# Mutating a nanobody against an ArsR/SmtB metalloregulator

The target is an ArsR/SmtB family metalloregulator transcription factor from Chloroflexota.

Target sequence: MNPVQLDADRLAAMLRALSNPVRLEIIRTLAHVGEQQCIDLTRETDLAQSTVSEHLRVLKDAGLIQPCGPGPRSGYCIRADALLWLKQALIAL

Starting nanobody, numbered sequentially: QVQLQESGGGLVQAGGSLRLSCAASGSGSSVLRDGWYRQAPGKQRELLASISRNGRTYYADSVKDRFTISRDNAKNTVYLQINSLKPEDTAVYYCNSIRARNADGLDHYWGQGTQVTVSS

Predicted complex (target, then binder):
């Protein structure tokens, strides 16, 4: 077991961001395509754009996703390093 | 309400192929993701393949070289082509459709399943 203190504030923030089924599905969608793929999530659902934008803001503020994409259209991709950190933090509980 | 109906299962010899179909009927919100799962006796249901609203695909490592998911939007039907079948592929195969119910919820629709039995 690691003697180093767990970063409980970071873990709690990530868990709060993931405590919504729609946000979990957004994360699964981005994780399945990999961090090299930039996805416009407003085109992946019939939810209102403002609803999707708020979900994306919550996930971004928690450090789980990042803006990406070439040219004028913005999208989001998974932060694979953040997902790895989260998995390791949960194992260390 | 959305109803899903699988077809195309059956008994096949090892090395053979089947094409499973999943026809969707009824009304509801647009697809987020359609998928195929299987469940062998005594095991947990496992995701095999999925296809997003925009056609992006995912495959589990155990099947990625043998299985192919596709969708025909005109027929509201998702297909799973399953090749080079092995006895360990014997299971009930289920299709699934995930749709956003609202800002905070998902609807999951499942078919009744179709049996695939692979003999050696």
């Amino acid at each position: 077991m690691n003697p180093v203190q767990l970063d409980a504030d970071r873990l709690a923030a990530m868990l709060r961001a993931l405590s919504n089924p729609v946000r979990l599905e957004i994360i699964r969608t981005l994780a399945h395509v990999g961090e090299q793929q930039c996805i416009d999530l407003t085109r992946e659902t019939d939810l209102a754009q403002s609803t999707v934008s708020e979900h994306l803001r919550v996930l971004k503020d928690a450090g789980l996703i990042q803006p990406c994409g070439p040219g004028p259209r913005s999208g989001y991709c998974i932060r694979a390093d953040a997902l790895l950190w989260l998995k390791q933090a949960l194992i260390a509980l | 309400q959305v109803q899903l109906q699988e077809s195309g299962g059956g008994l096949v010899q090892a090395g053979g192929s089947l094409r499973l179909s999943c026809a969707a009927s009824g009304s509801g919100s647009s697809v987020l993701r359609d998928g195929w799962y299987r469940q062998a006796p005594g095991k947990q249901r496992e995701l095999l393949a999925s296809i997003s609203r925009n056609g992006r695909t995912y495959y589990a490592d155990s099947v990625k070289d043998r299985f192919t998911i596709s969708r025909d939007n005109a027929k509201n039907t998702v297909y799973l082509q399953i090749n080079s079948l092995k006895p360990e592929d014997t299971a009930v195969y289920y299709c699934n459709s995930i749709r956003a119910r609202n800002a905070d919820g998902l609807d999951h629709y499942w078919g009744q399943g179709t049996q695939v039995t692979v003999s050696s």

All structures and binding outcomes here are computed rather than measured.

## Trial 1

Problem: The starting nanobody is the first template. Its L106, in CDR3, rests against target P21, V22 and E25. Does L to W at position 106 improve or worsen binding?

Solution: It worsens predicted binding. The variant has no reliable pose, but tryptophan may be too bulky for this helical patch.

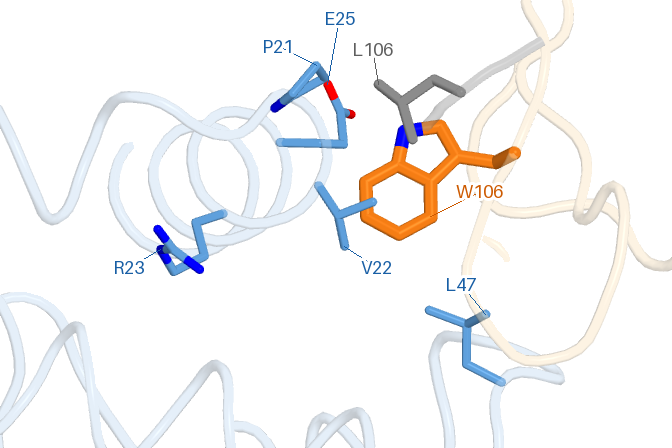
L to W at position 106, overlaid on the template's pose, with the old side chain gray, the new orange, and target P21, V22 and E25 blue. Only one of the repeated predictions is pictured each time, with dashes for its possible hydrogen bonds; the text counts only contacts that most of the models share.

## Trial 2

Problem: Binder N54, in CDR2, grazes target R43 and E44. Is N to Y at position 54 worth making for tighter binding?

Solution: No, it is predicted to bind far worse. Its placement is uncertain; perhaps the ring lacks room.

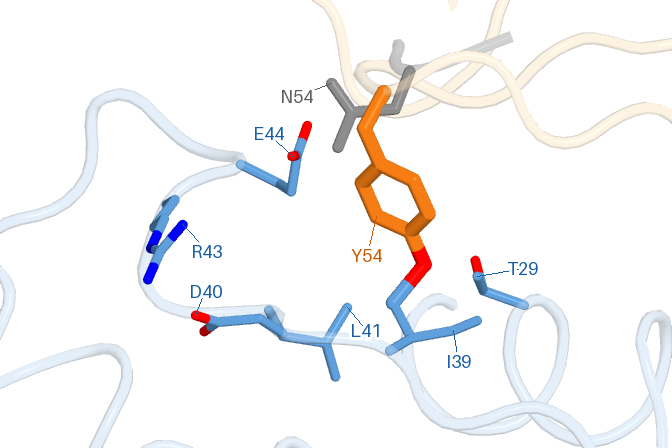
N to Y at position 54, near target R43 and E44.

## Trial 3

Problem: In CDR3, binder I98 touches target E25, while L106 meets P21, V22 and E25. What happens to binding with I to M at position 98 plus L to W at position 106?

Solution: Predicted binding falls sharply, leaving no trustworthy pose. Tryptophan alone costs less, so methionine probably adds to the harm.

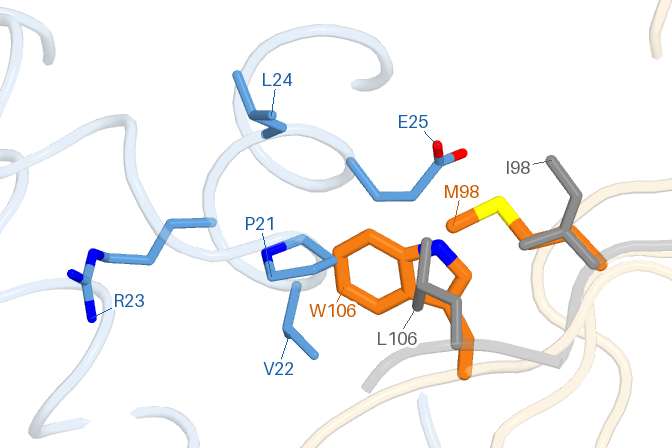
I to M at position 98 and L to W at position 106, overlaid on the template's pose near target P21, V22 and E25.

## Trial 4

Problem: Binder N54 only brushes target R43 and E44. Would N to G at position 54 loosen the nanobody's grip?

Solution: No, its predicted grip tightens, and this becomes the template. The G54 backbone hydrogen-bonds to target E44. Glycine may allow a close approach that asparagine and tyrosine hinder.

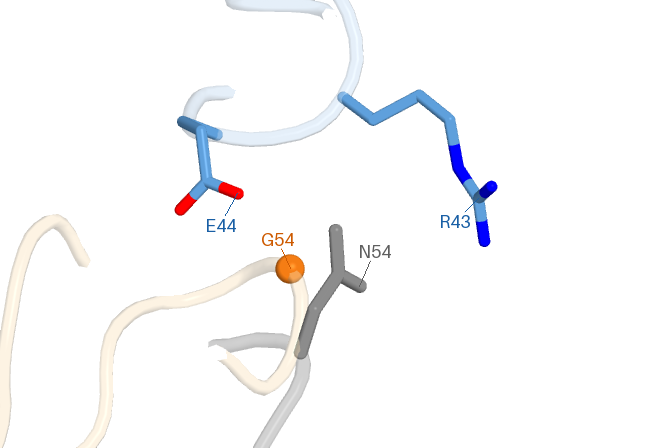
N to G at position 54, beside target R43 and E44.

## Trial 5

Problem: Binder G105, in CDR3, skims target V22. How would you rate G to V at position 105?

Solution: Harmful, the prediction says. Valine still hardly reaches V22. Binder V31 and L32 gain contacts with target D46 and L47, but binder R53 and L106 lose packing against E44 and E25, respectively. The loop may need glycine's flexibility.

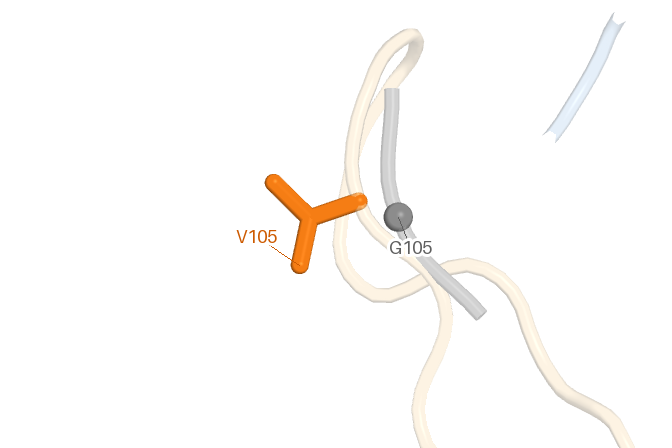
G to V at position 105, with no target residue near enough to draw.

## Trial 6

Problem: Binder R33, in CDR1, salt-bridges target E25 and hydrogen-bonds to T29, near the like-charged R28. Binder I98 also touches E25. Does R to G at position 33 plus I to K at position 98 bind more tightly or loosely than the template?

Solution: More loosely, as modelled. K98 forms its own salt bridge to E25, but G33 makes no lasting contact, and binder A100 and L106 lose packing. Relocating the charge apparently cannot replace these contacts, though neither mutation is tested alone.

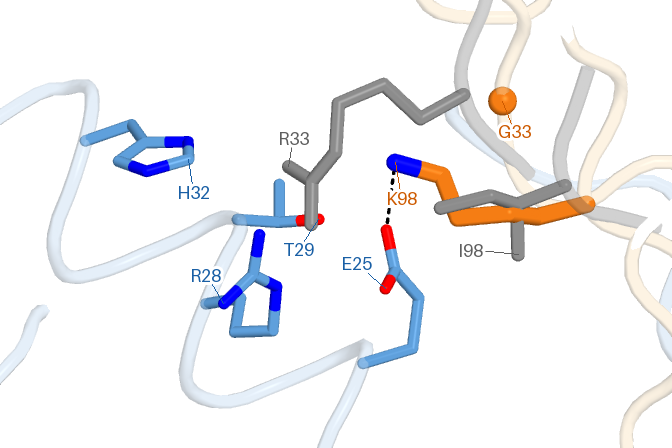
R to G at position 33 and I to K at position 98, near target E25, R28 and T29.

## Trial 7

Problem: The backbone of binder A103, in CDR3, hydrogen-bonds to target H55. Does A to P at position 103 improve or worsen binding?

Solution: It worsens computed binding, and no dependable pose emerges. Proline restricts the backbone and removes its amide hydrogen, which could disturb that bond.

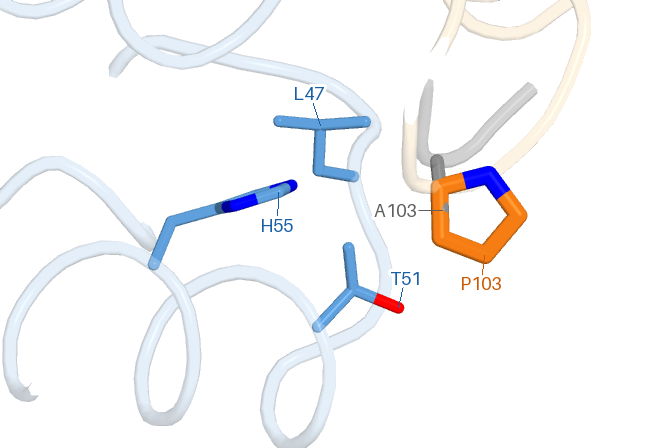
A to P at position 103, near target L47, T51 and H55.

## Trial 8

Problem: Binder L32, in CDR1, lies against target E25 and T45. Is L to E at position 32 worth synthesizing?

Solution: No, expect far weaker binding. The pose is unresolved, but a negative charge replacing a hydrophobic contact beside E25 probably causes repulsion.

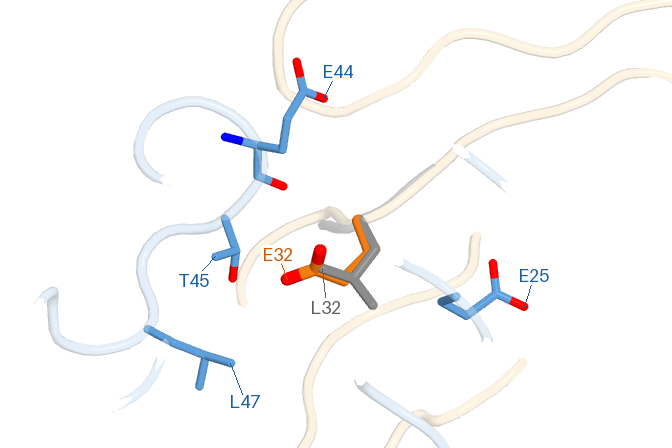
L to E at position 32, overlaid on the template's pose near target E25, E44 and T45.

## Trial 9

Problem: Binder R33 pairs with target E25 and hydrogen-bonds to T29. What happens to binding with R to W at position 33?

Solution: It drops steeply in the prediction, with no credible pose. Tryptophan, like glycine, cannot form the salt bridge, which may explain the loss.

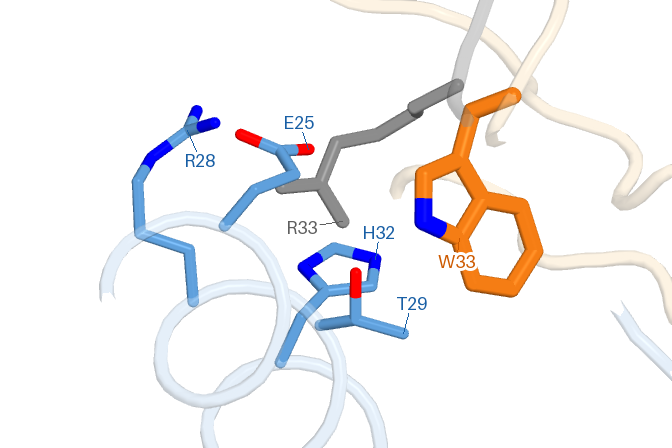
R to W at position 33, near target E25, R28, T29 and H32.

## Trial 10

Problem: Binder L106 sits against target P21, V22 and E25. Would L to Y at position 106 loosen the grip?

Solution: Yes, the predicted grip loosens greatly, and placement is uncertain. With both tyrosine and tryptophan faring badly, this patch seems to prefer a smaller, aliphatic side chain.

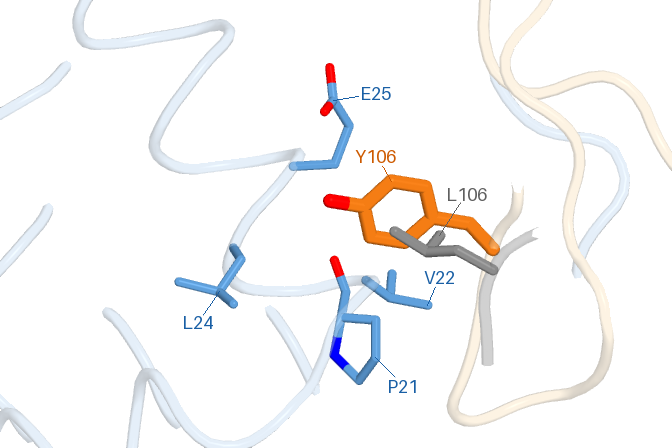
L to Y at position 106, beside target P21, V22 and E25.

## Trial 11

Problem: Binder R56, in CDR2, leans on target I39. How would you rate R to H at position 56?

Solution: Beneficial, by prediction, and the template takes it on. H56 keeps the I39 contact, and binder R53 gains a backbone hydrogen bond to target E44. A compact, mostly neutral ring may suit hydrophobic I39 better than arginine does.

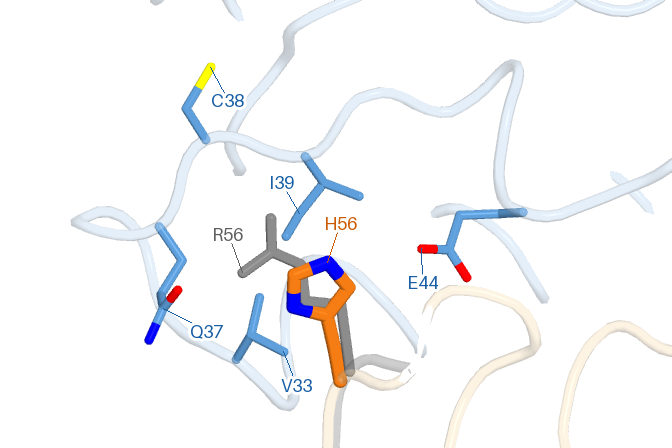
R to H at position 56, near target I39 and E44.

## Trial 12

Problem: Binder L32 touches target E25 and T45, and binder A100, in CDR3, touches L47. Does L to F at position 32 plus A to I at position 100 bind more tightly or loosely?

Solution: More tightly, as computed, so both join the template. F32 contacts target E25, I26, T29, L41 and E44, while I100 reaches V22 as well as L47. Larger hydrophobic side chains probably fill the surface better, though their separate contributions are unknown.

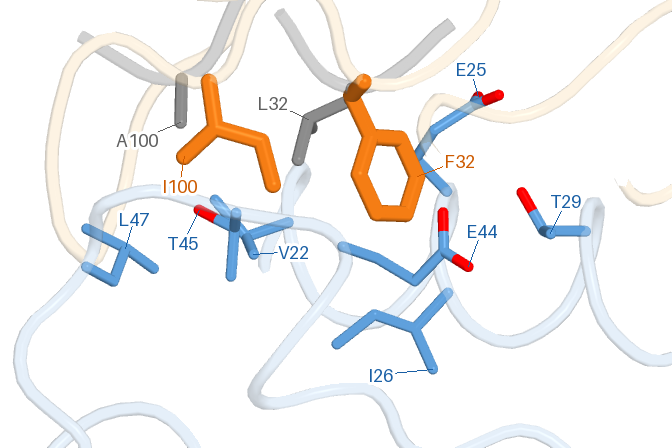
L to F at position 32 and A to I at position 100, among target V22, I26, T29 and L47.

## Trial 13

Problem: Binder Y58, in CDR2, rests on target H32, and binder D104, in CDR3, hydrogen-bonds to N20. Does Y to R at position 58 plus D to E at position 104 improve or worsen binding?

Solution: It greatly worsens predicted binding. R58 keeps the H32 contact and adds a hydrogen bond, but binder R33 loses its own bond to H32 and its packing on T29. E104 gives up the N20 bond, while the binder's A103 backbone gains one. R58 might unsettle the like-charged R33, but neither mutation is isolated.

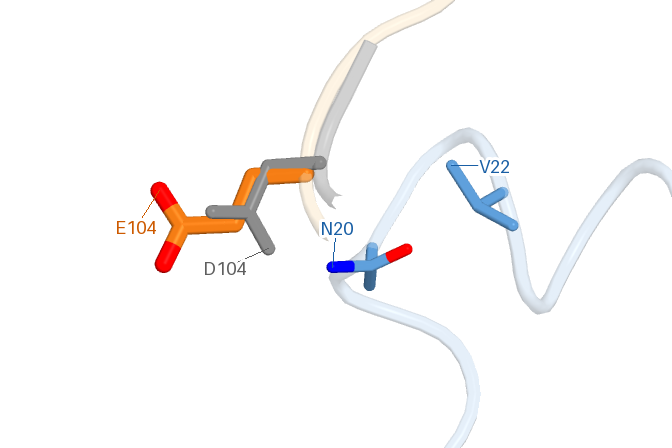
D to E at position 104, near target N20 and V22.

## Trial 14

Problem: Binder S52, in CDR2, hydrogen-bonds to target E44. Is S to T at position 52 worth making?

Solution: Yes, predicted binding improves, and this becomes the template. T52 keeps the same bond, so the contacts do not explain the gain.

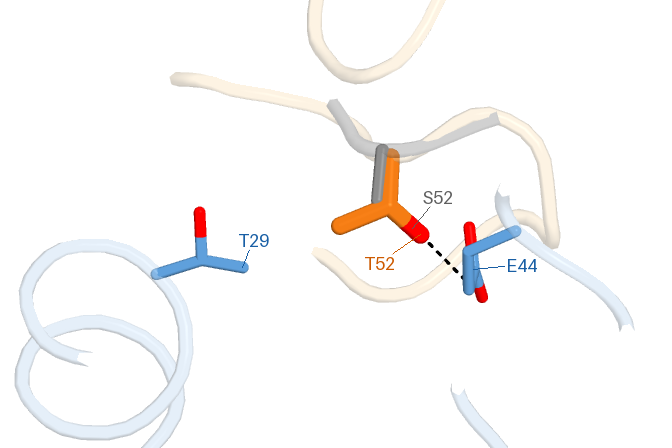
S to T at position 52, near target T29 and E44.

## Trial 15

Problem: Binder Y58 touches target H32, and binder D104 bonds to N20. What happens with Y to F at position 58 plus D to Q at position 104?

Solution: Predicted binding stays about level, and the template stands. F58 still meets H32, suggesting the hydroxyl is dispensable. Q104 only grazes the target, but the binder's A103 backbone bonds to N20, perhaps compensating.

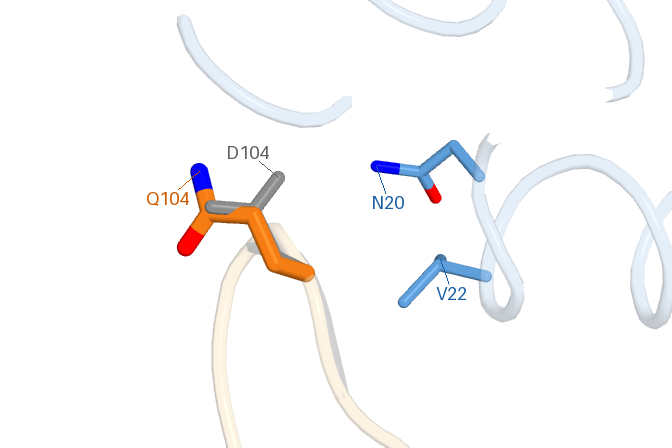
D to Q at position 104, near target N20 and V22.

## Trial 16

Problem: Binder D104 hydrogen-bonds to target N20. Would D to S at position 104 loosen the grip?

Solution: No, the modelled grip is about the same, and the template keeps aspartate. S104 merely brushes target N20, P21 and V22. Binder A103 again picks up a bond to N20, which may offset the loss.

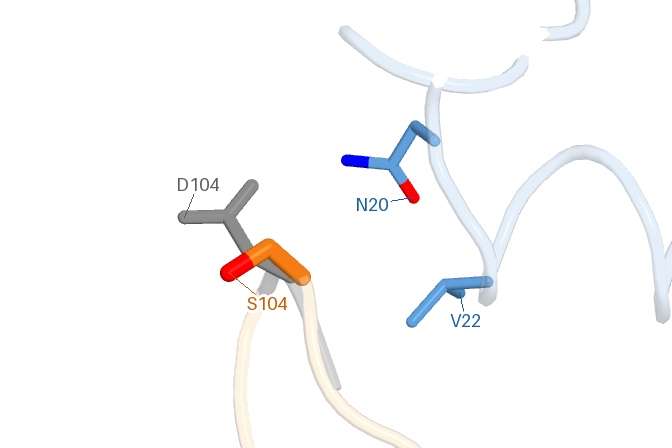
D to S at position 104, near target N20 and V22.

## What the target wants

The best design carries G54, H56, F32, I100 and T52, and is predicted to bind far better than the starting nanobody.

Final sequence: QVQLQESGGGLVQAGGSLRLSCAASGSGSSVFRDGWYRQAPGKQRELLASITRGGHTYYADSVKDRFTISRDNAKNTVYLQINSLKPEDTAVYYCNSIRIRNADGLDHYWGQGTQVTVSS

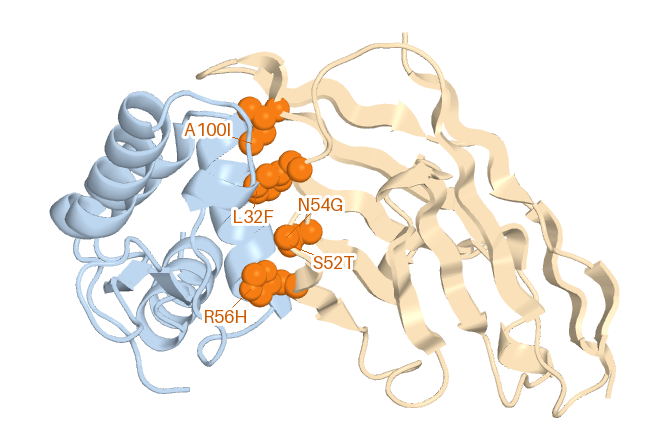
The final complex, with the target pale blue, the binder pale orange and the mutated side chains as orange spheres.

The predictions favor hydrophobic side chains sized to their sites: binder F32 against target I26 and L41, I100 against V22 and L47, L106 against P21 and V22, and I98 against E25. They also favor arginine at binder position 33, linking target E25, T29 and H32. In CDR2, they favor T52 and the backbones of R53 and G54 hydrogen-bonding to target E44, with H56 on target I39 and an aromatic residue at 58 on H32.

Binder position 104 appears to tolerate serine or glutamine. The predictions disfavor tyrosine at 54, large aromatics at 106, a negative charge at 32, losing R33, and stiffening CDR3 with proline at 103 or valine at 105.